The target was a chromosomal replication initiator DnaA C-terminal domain-containing protein from Shinella.

Target sequence: MITCRLITEAVAAAYSVPVLQLYSRRRDAGTVLPRHMAWTLASRLTTQSYSAIGRHMGGRDHATVMHGVAKIRAALETDAQIATNYQALVDAVTLLADAGQSAERLRQCFNDIDPLDVAERILSSAFRDVLPSMEEIRALCFGVTHYAAECQRLYAEHDGGDQAAPNTALTDL

Starting minibinder: DKEIIEEIEKEIQNLNFLVFFYLVLEIAIEKMEKDKDKDDKKIDEFKEKAKKAEKDIEAVIKMLKILFLEL

Structure prediction before any mutation:
Amino acid sequence: MITCRLITEAVAAAYSVPVLQLYSRRRDAGTVLPRHMAWTLASRLTTQSYSAIGRHMGGRDHATVMHGVAKIRAALETDAQIATNYQALVDAVTLLADAGQSAERLRQCFNDIDPLDVAERILSSAFRDVLPSMEEIRALCFGVTHYAAECQRLYAEHDGGDQAAPNTALTDL
Amino acid sequence: DKEIIEEIEKEIQNLNFLVFFYLVLEIAIEKMEKDKDKDDKKIDEFKEKAKKAEKDIEAVIKMLKILFLEL
């Protein structure tokens, strides 16, 4: 049976973000897109109303969920990568539900793999002889994304501490 | 170069999705092969999808290597 929990876990695994981050009020693009994707999948794959989706998936009202779904539906028509990712998520959630499996197995593959150890192995002369495992590839993807975000944060602090004024136009995303 | 970094970030997200889907297919295949009422056609179909995903993963890794060399 396809549930909001399974959908949230699958989206979290696919985008390499924590489930709690999808429920949070974070408004950066790396969080908002997966959050809206999860709401859109829930509206398609479950019988739940926008109001119910909002209550189950981060304490949002129905209008917020409706706007997020509309943004994804528009993107599906204009962005081939989003359309491909959306269909992959539909298929993955369906397969996991049919198999009676949670997405938790997929989230744990990062915890014991140091992405820098994987990178050193790949860059050695032995790389042409050994392809990384799928778990090692995911660890690299997460590690690169994390370090890139950290570098961007540190560069902003180094450039004289020019802190952006608080954005007073906060929206419920 | 910002354009190269943006393309690298895009391909890393693509890679992440492909590996995610490959791992889901492996979970599904594992479950179906243990089922008493195996559907061999469905298992073979999923195995072909997994092989395609693996080839696509290899292609993205090669693209990322090229992009990193341009930095």

Every structure and binding effect here was a computed best guess, not a measurement.

In the first round, after E9Q+N16R+F17D+F21L, the binder was predicted to bind far more loosely, with no reliable pose. Its Asn16 had hydrogen-bonded to the target's Ala14 backbone, Ser16 and Arg138, while its Phe17 had rested against target Ala14, Tyr15, Asn85 and Leu89. Charges probably suited these first-helix positions poorly, though no replacement was tested alone. The start remained the running best.

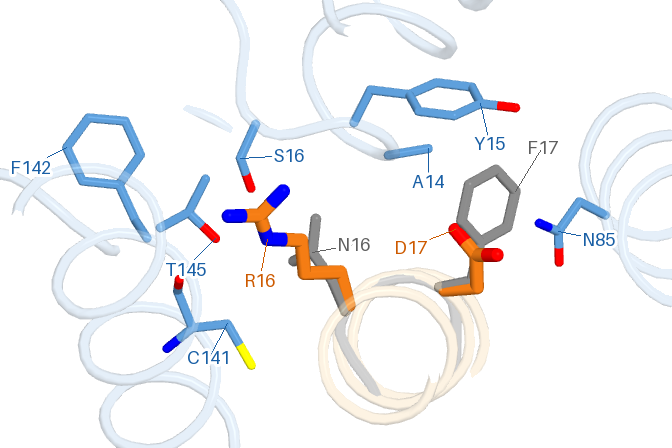
N16R and F17D, laid onto the earlier pose, with old side chains gray, new ones orange, and target residues including Ala14, Tyr15 and Asn85 blue. Throughout, dashed lines are the polar contacts of just the one model drawn; the text goes by what most predictions agree on, which may be fewer bonds.

With N14R+N16G+Y22L+E54M, the modelled binder held the target less firmly. Glycine gave up the hydrogen bonds of binder Asn16, and positions 22 and 54 both left target Met134. The pose shifted, and binder Leu15 lost target Ile137 and Cys141. The missing hydrogen bonds were one plausible cause among several.

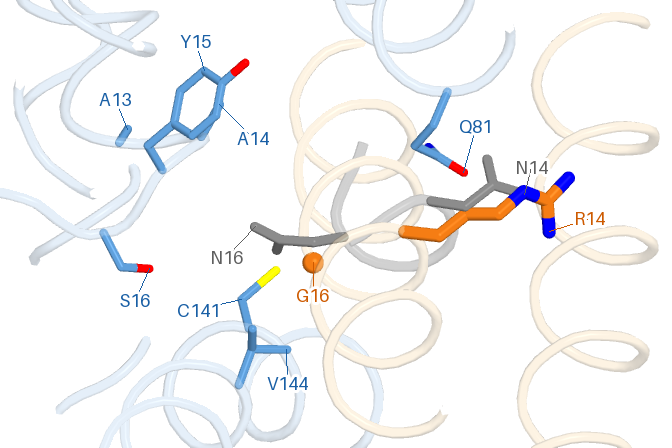
N16G and N14R, with target Ala14, Ser16, Gln81 and Cys141.

Predicted affinity following N16E, with the running best as reference, decreased. This round isolated binder position 16. Glutamate still leaned on target Cys141 but made none of asparagine's hydrogen bonds, even with the positive target Arg138 nearby. The site seemed to value length and hydrogen-bond geometry over a complementary charge.

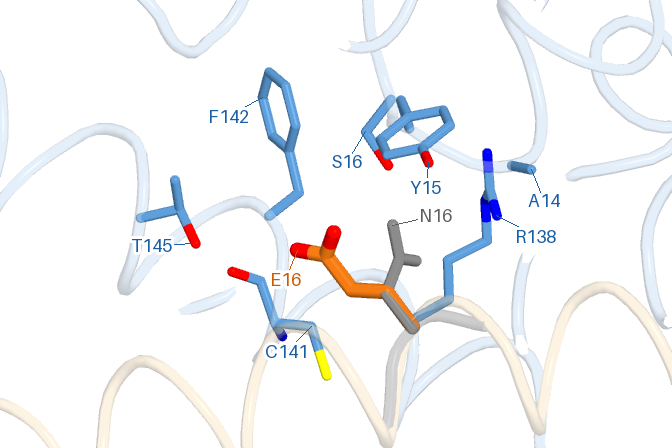
N16E, with target Ala14, Ser16, Arg138 and Cys141.

The F17T+Y22I replacements greatly reduced predicted affinity and left the binder's placement uncertain. Binder Phe17 had covered the target patch around Tyr15 and Leu89, and binder Tyr22 had lain against target Met134. Smaller, branched side chains probably could not fill in for the rings, although the blame could not be divided between them.

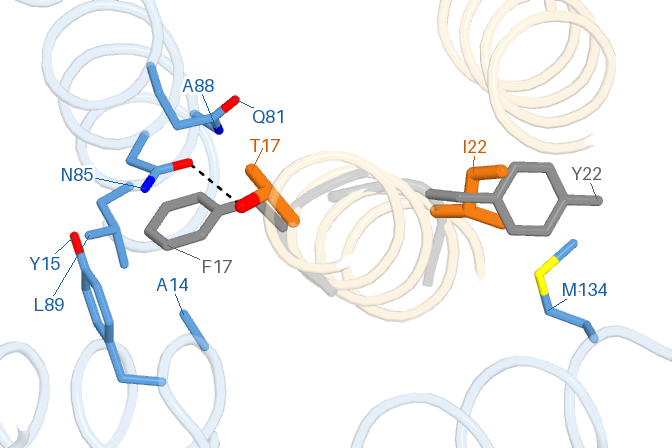
F17T and Y22I, with target Tyr15, Asn85, Leu89 and Met134.

After L23T, the binder was expected to bind tighter, and it became the running best. Leucine, in the first helix, had touched target Leu106 and Met134. Threonine instead met target Cys109, Phe110 and Arg138, hydrogen-bonding to the arginine. Its methyl and hydroxyl apparently suited this border between nonpolar and charged surface. The gain came even though binder Asn16 lost hydrogen bonds to target Ala14 and Arg138.

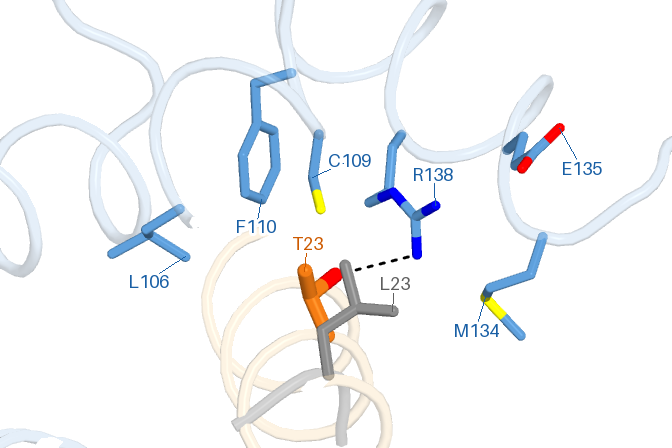
L23T, with target Leu106, Cys109, Phe110 and Arg138.

With Q13L+F20E+T23Q+I27E, the binder was predicted to hold the target far less firmly, and no dependable pose emerged. Binder Phe20 had nestled among target Ala10, Ala13, Ala14, Leu89, Ala92 and Leu106, and binder Ile27 had touched target Leu96 and Leu106. Burying carboxylates in such oily surroundings was probably costly, and losing the new threonine may have added to the damage.

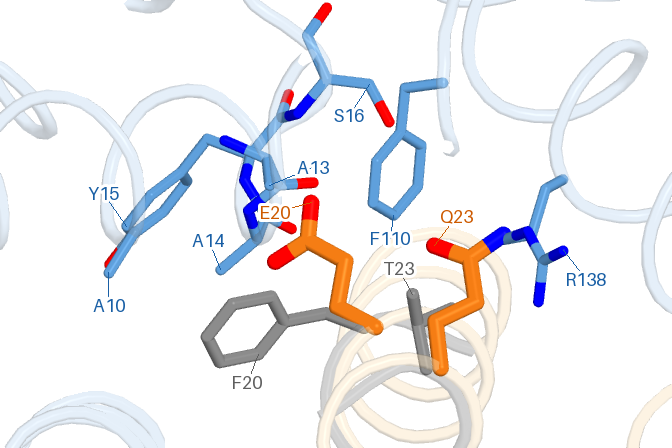
F20E and T23Q, laid onto the earlier pose, with target Ala10, Ala13, Phe110 and Arg138.

Computed affinity following I12K+Q13E+N16S+E26N increased over the running best, and all four replacements were carried forward. The binder's new Ser16 hydrogen-bonded to the target's Ala14 backbone, Ser16 and Arg138, recovering the network that asparagine had lost. Binder Glu13 lay against target Tyr15 and hydrogen-bonded to Asn85, while binder Lys12 reached target Phe142. Position 26 surrendered its salt bridge to target Arg138, and binder Thr23 switched its hydrogen bond to target Glu135. The richer polar network plausibly explained the gain, but the credit belonged to the group.

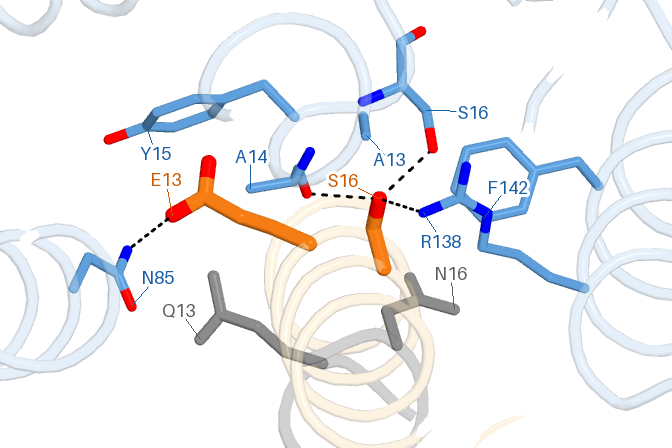
N16S and Q13E, with target Ala14, Tyr15, Ser16, Asn85 and Arg138.

The E54F replacement sharply reduced predicted affinity. Glu54, on the binder's second helix, had only grazed target Met134, and phenylalanine found no lasting partner. The pose shifted, binder Lys12 and Leu15 came away from target Phe142, and binder Ser16 lost its backbone hydrogen bond to target Arg138. The harm seemed indirect, since the local contacts did not explain the shift.

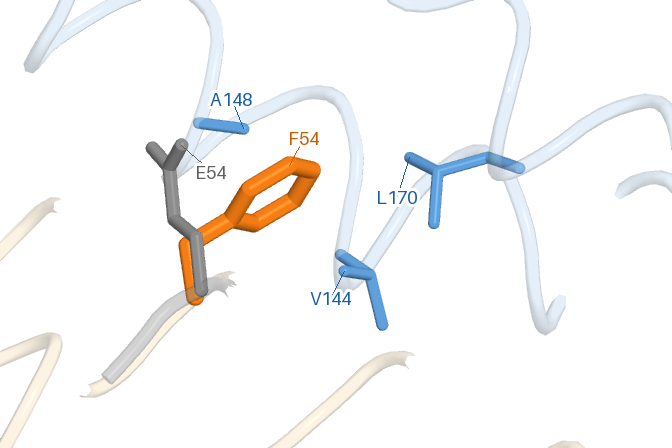
E54F, with the old binder laid onto the new pose, and target Val144, Ala148 and Leu170.

After K10T+S16Q+F20Q+T23K, the binder was expected to bind much more loosely, and it could not be placed with confidence. Three well-connected binder residues went at once: the hydrogen-bonding Ser16, the pocket-filling Phe20 and the compact Thr23. Long polar side chains probably fitted these sites badly, though their separate costs were unknown.

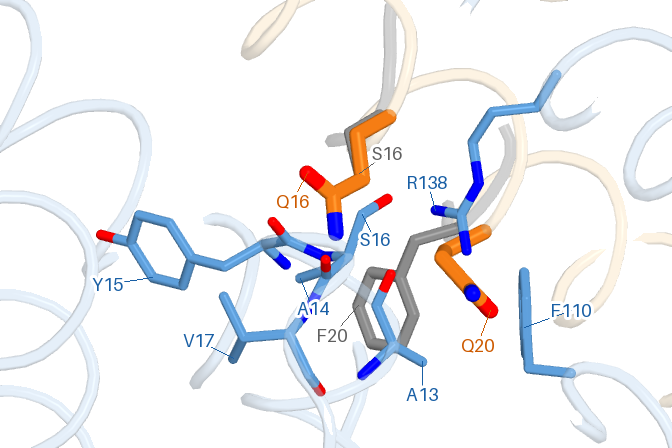
F20Q and S16Q, laid onto the earlier pose, with target Ala14, Ser16, Phe110 and Arg138.

With D35E+E54F, the modelled binder held the target less firmly. Binder loop position 35 made no stable contact before or after. Phe54 this time found target Ile122, yet the pose shifted again and the same contacts with target Phe142 and Arg138 disappeared. A new hydrophobic contact apparently did not repay disturbing the first helix.

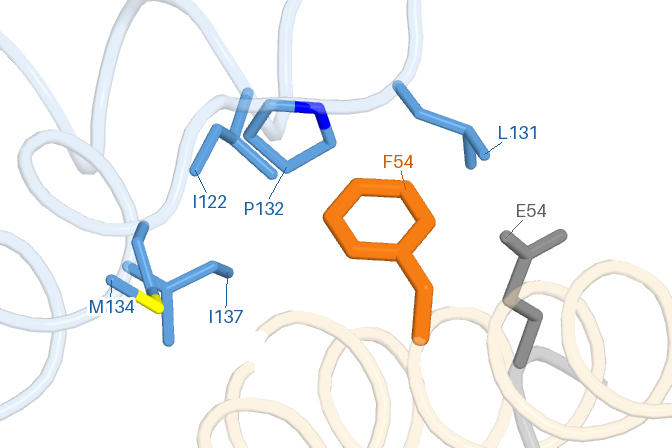
E54F, with target Ile122, Pro132 and Met134.

Predicted affinity following E13Q+F21H+I27V+L71Q fell far below that of the running best, with no trustworthy pose. Binder Glu13 had hydrogen-bonded to target Asn85, while binder Phe21, Ile27 and Leu71 had touched the target at Ala92, around Leu96, and at Gln152, respectively. Several modest losses may have added up, but no single culprit was identified.

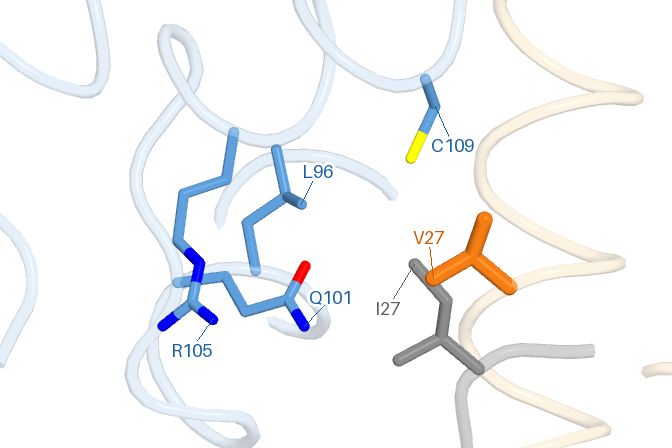
I27V, with target Leu96, Gln101, Arg105 and Cys109.

The A28V+F68Y replacements enhanced predicted affinity and gave a new running best. Binder Ala28 had lacked a stable partner, whereas valine reached target Leu95 and Ala99. On the second helix, Tyr68 kept target Thr145 but lost Ala148 and Ala149. Elsewhere, binder Phe21 regained target Asp91 and binder Val24 lost target Leu95. The added nonpolar bulk at position 28 looked the likelier benefit, though it was never tested alone.

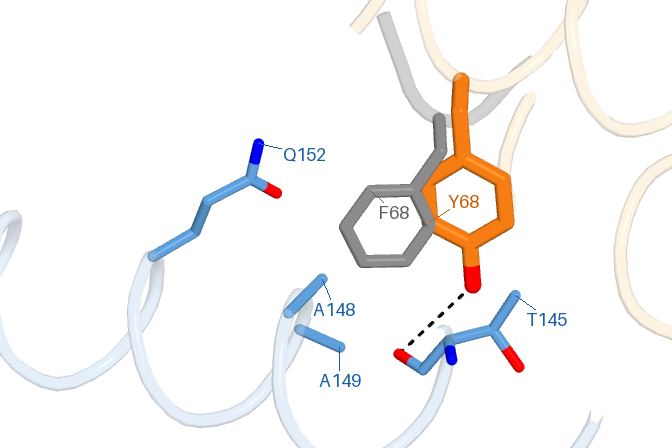
F68Y, with target Thr145, Ala148, Ala149 and Gln152.

After K12R, the binder was predicted to bind about as before, so lysine stayed. Arginine preserved both the positive charge and the contact with target Phe142, and added a hydrogen bond to target Thr145. That bond perhaps did little more than replace one to water.

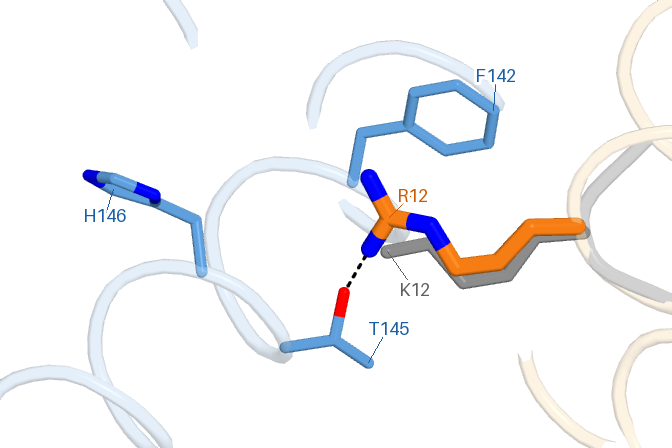
K12R, with target Phe142, Thr145 and His146.

With I61V, the modelled binder held the target about as firmly, and the running best stood. Isoleucine, on the second helix, had only brushed target Ile137, and valine brushed target Ile137 and Cys141. So light a contact probably made one methyl group dispensable.

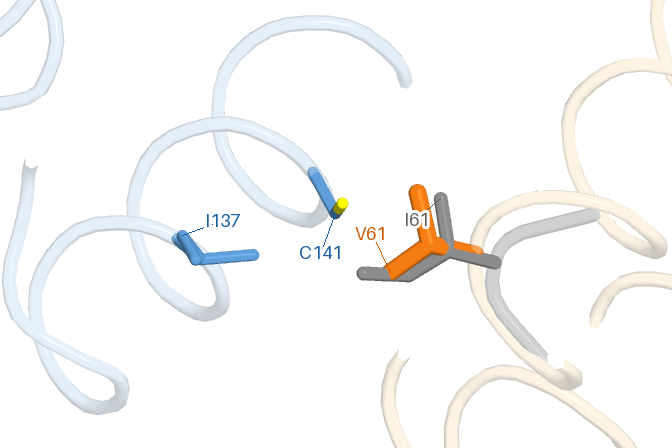
I61V, with target Ile137 and Cys141.

Computed affinity following K10F+F21H was roughly maintained, and the pair was not kept. Binder Phe10 settled against target Gln81, to which binder Glu13 gained a hydrogen bond, while His21 lost phenylalanine's contacts with target Asp91 and Ala92. Either gain and loss cancelled, or neither mattered much.

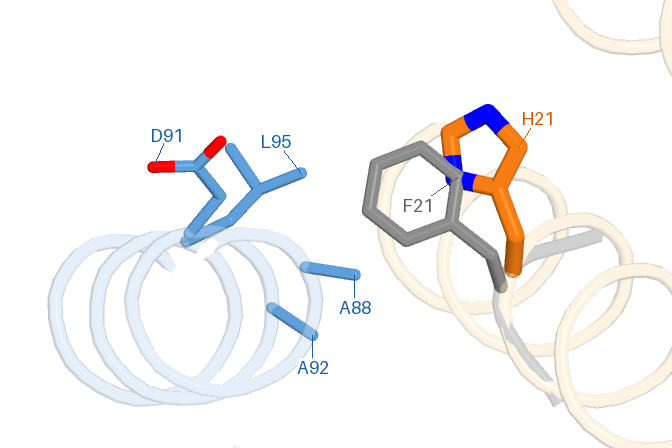
F21H, with target Ala88, Asp91, Ala92 and Leu95.

The best design overall therefore carried I12K+Q13E+N16S+L23T+E26N+A28V+F68Y. It was predicted to bind far better than the start, with a confidently modelled interface.

Final sequence: DKEIIEEIEKEKENLSFLVFFYTVLNIVIEKMEKDKDKDDKKIDEFKEKAKKAEKDIEAVIKMLKILYLEL

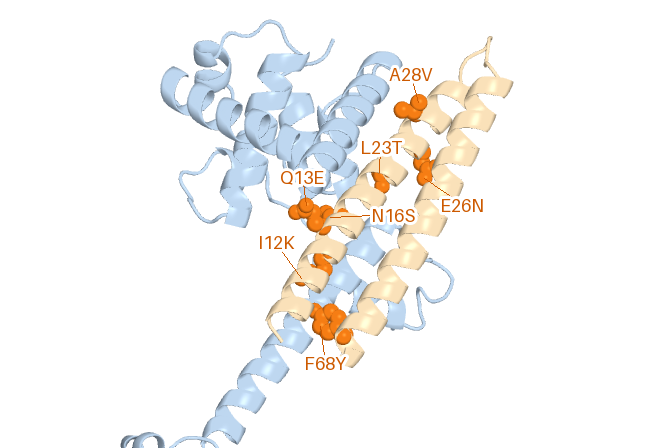
The final complex, with the target pale blue, the binder pale orange, and side chains that differ from the start as orange spheres.

The predictions favored a binder whose first helix carried the interface. Its nonpolar face placed Phe17 against target Tyr15 and Leu89, Phe20 in the target's pocket of alanines and leucines, and Val24, Ile27 and Val28 along the target stretch from Ala92 to Arg105. Beside these, they favored short, neutral hydrogen-bonding residues: serine at binder position 16, facing target Ala14, Ser16 and Arg138, and threonine at 23, facing target Phe110 and Glu135. Only the threonine's benefit was shown in isolation. Binder Glu13 and Glu30 added polar links to target Asn85 and Arg105, respectively.

Conservative replacements were tolerated at binder positions 12 and 61. The predictions argued directly against glutamate at 16 and against phenylalanine at 54, which displaced the binder. From combined replacements only, they also cautioned against polar or charged residues in place of Phe17 and Phe20, glycine at 16, and long polar side chains at 16 or 23.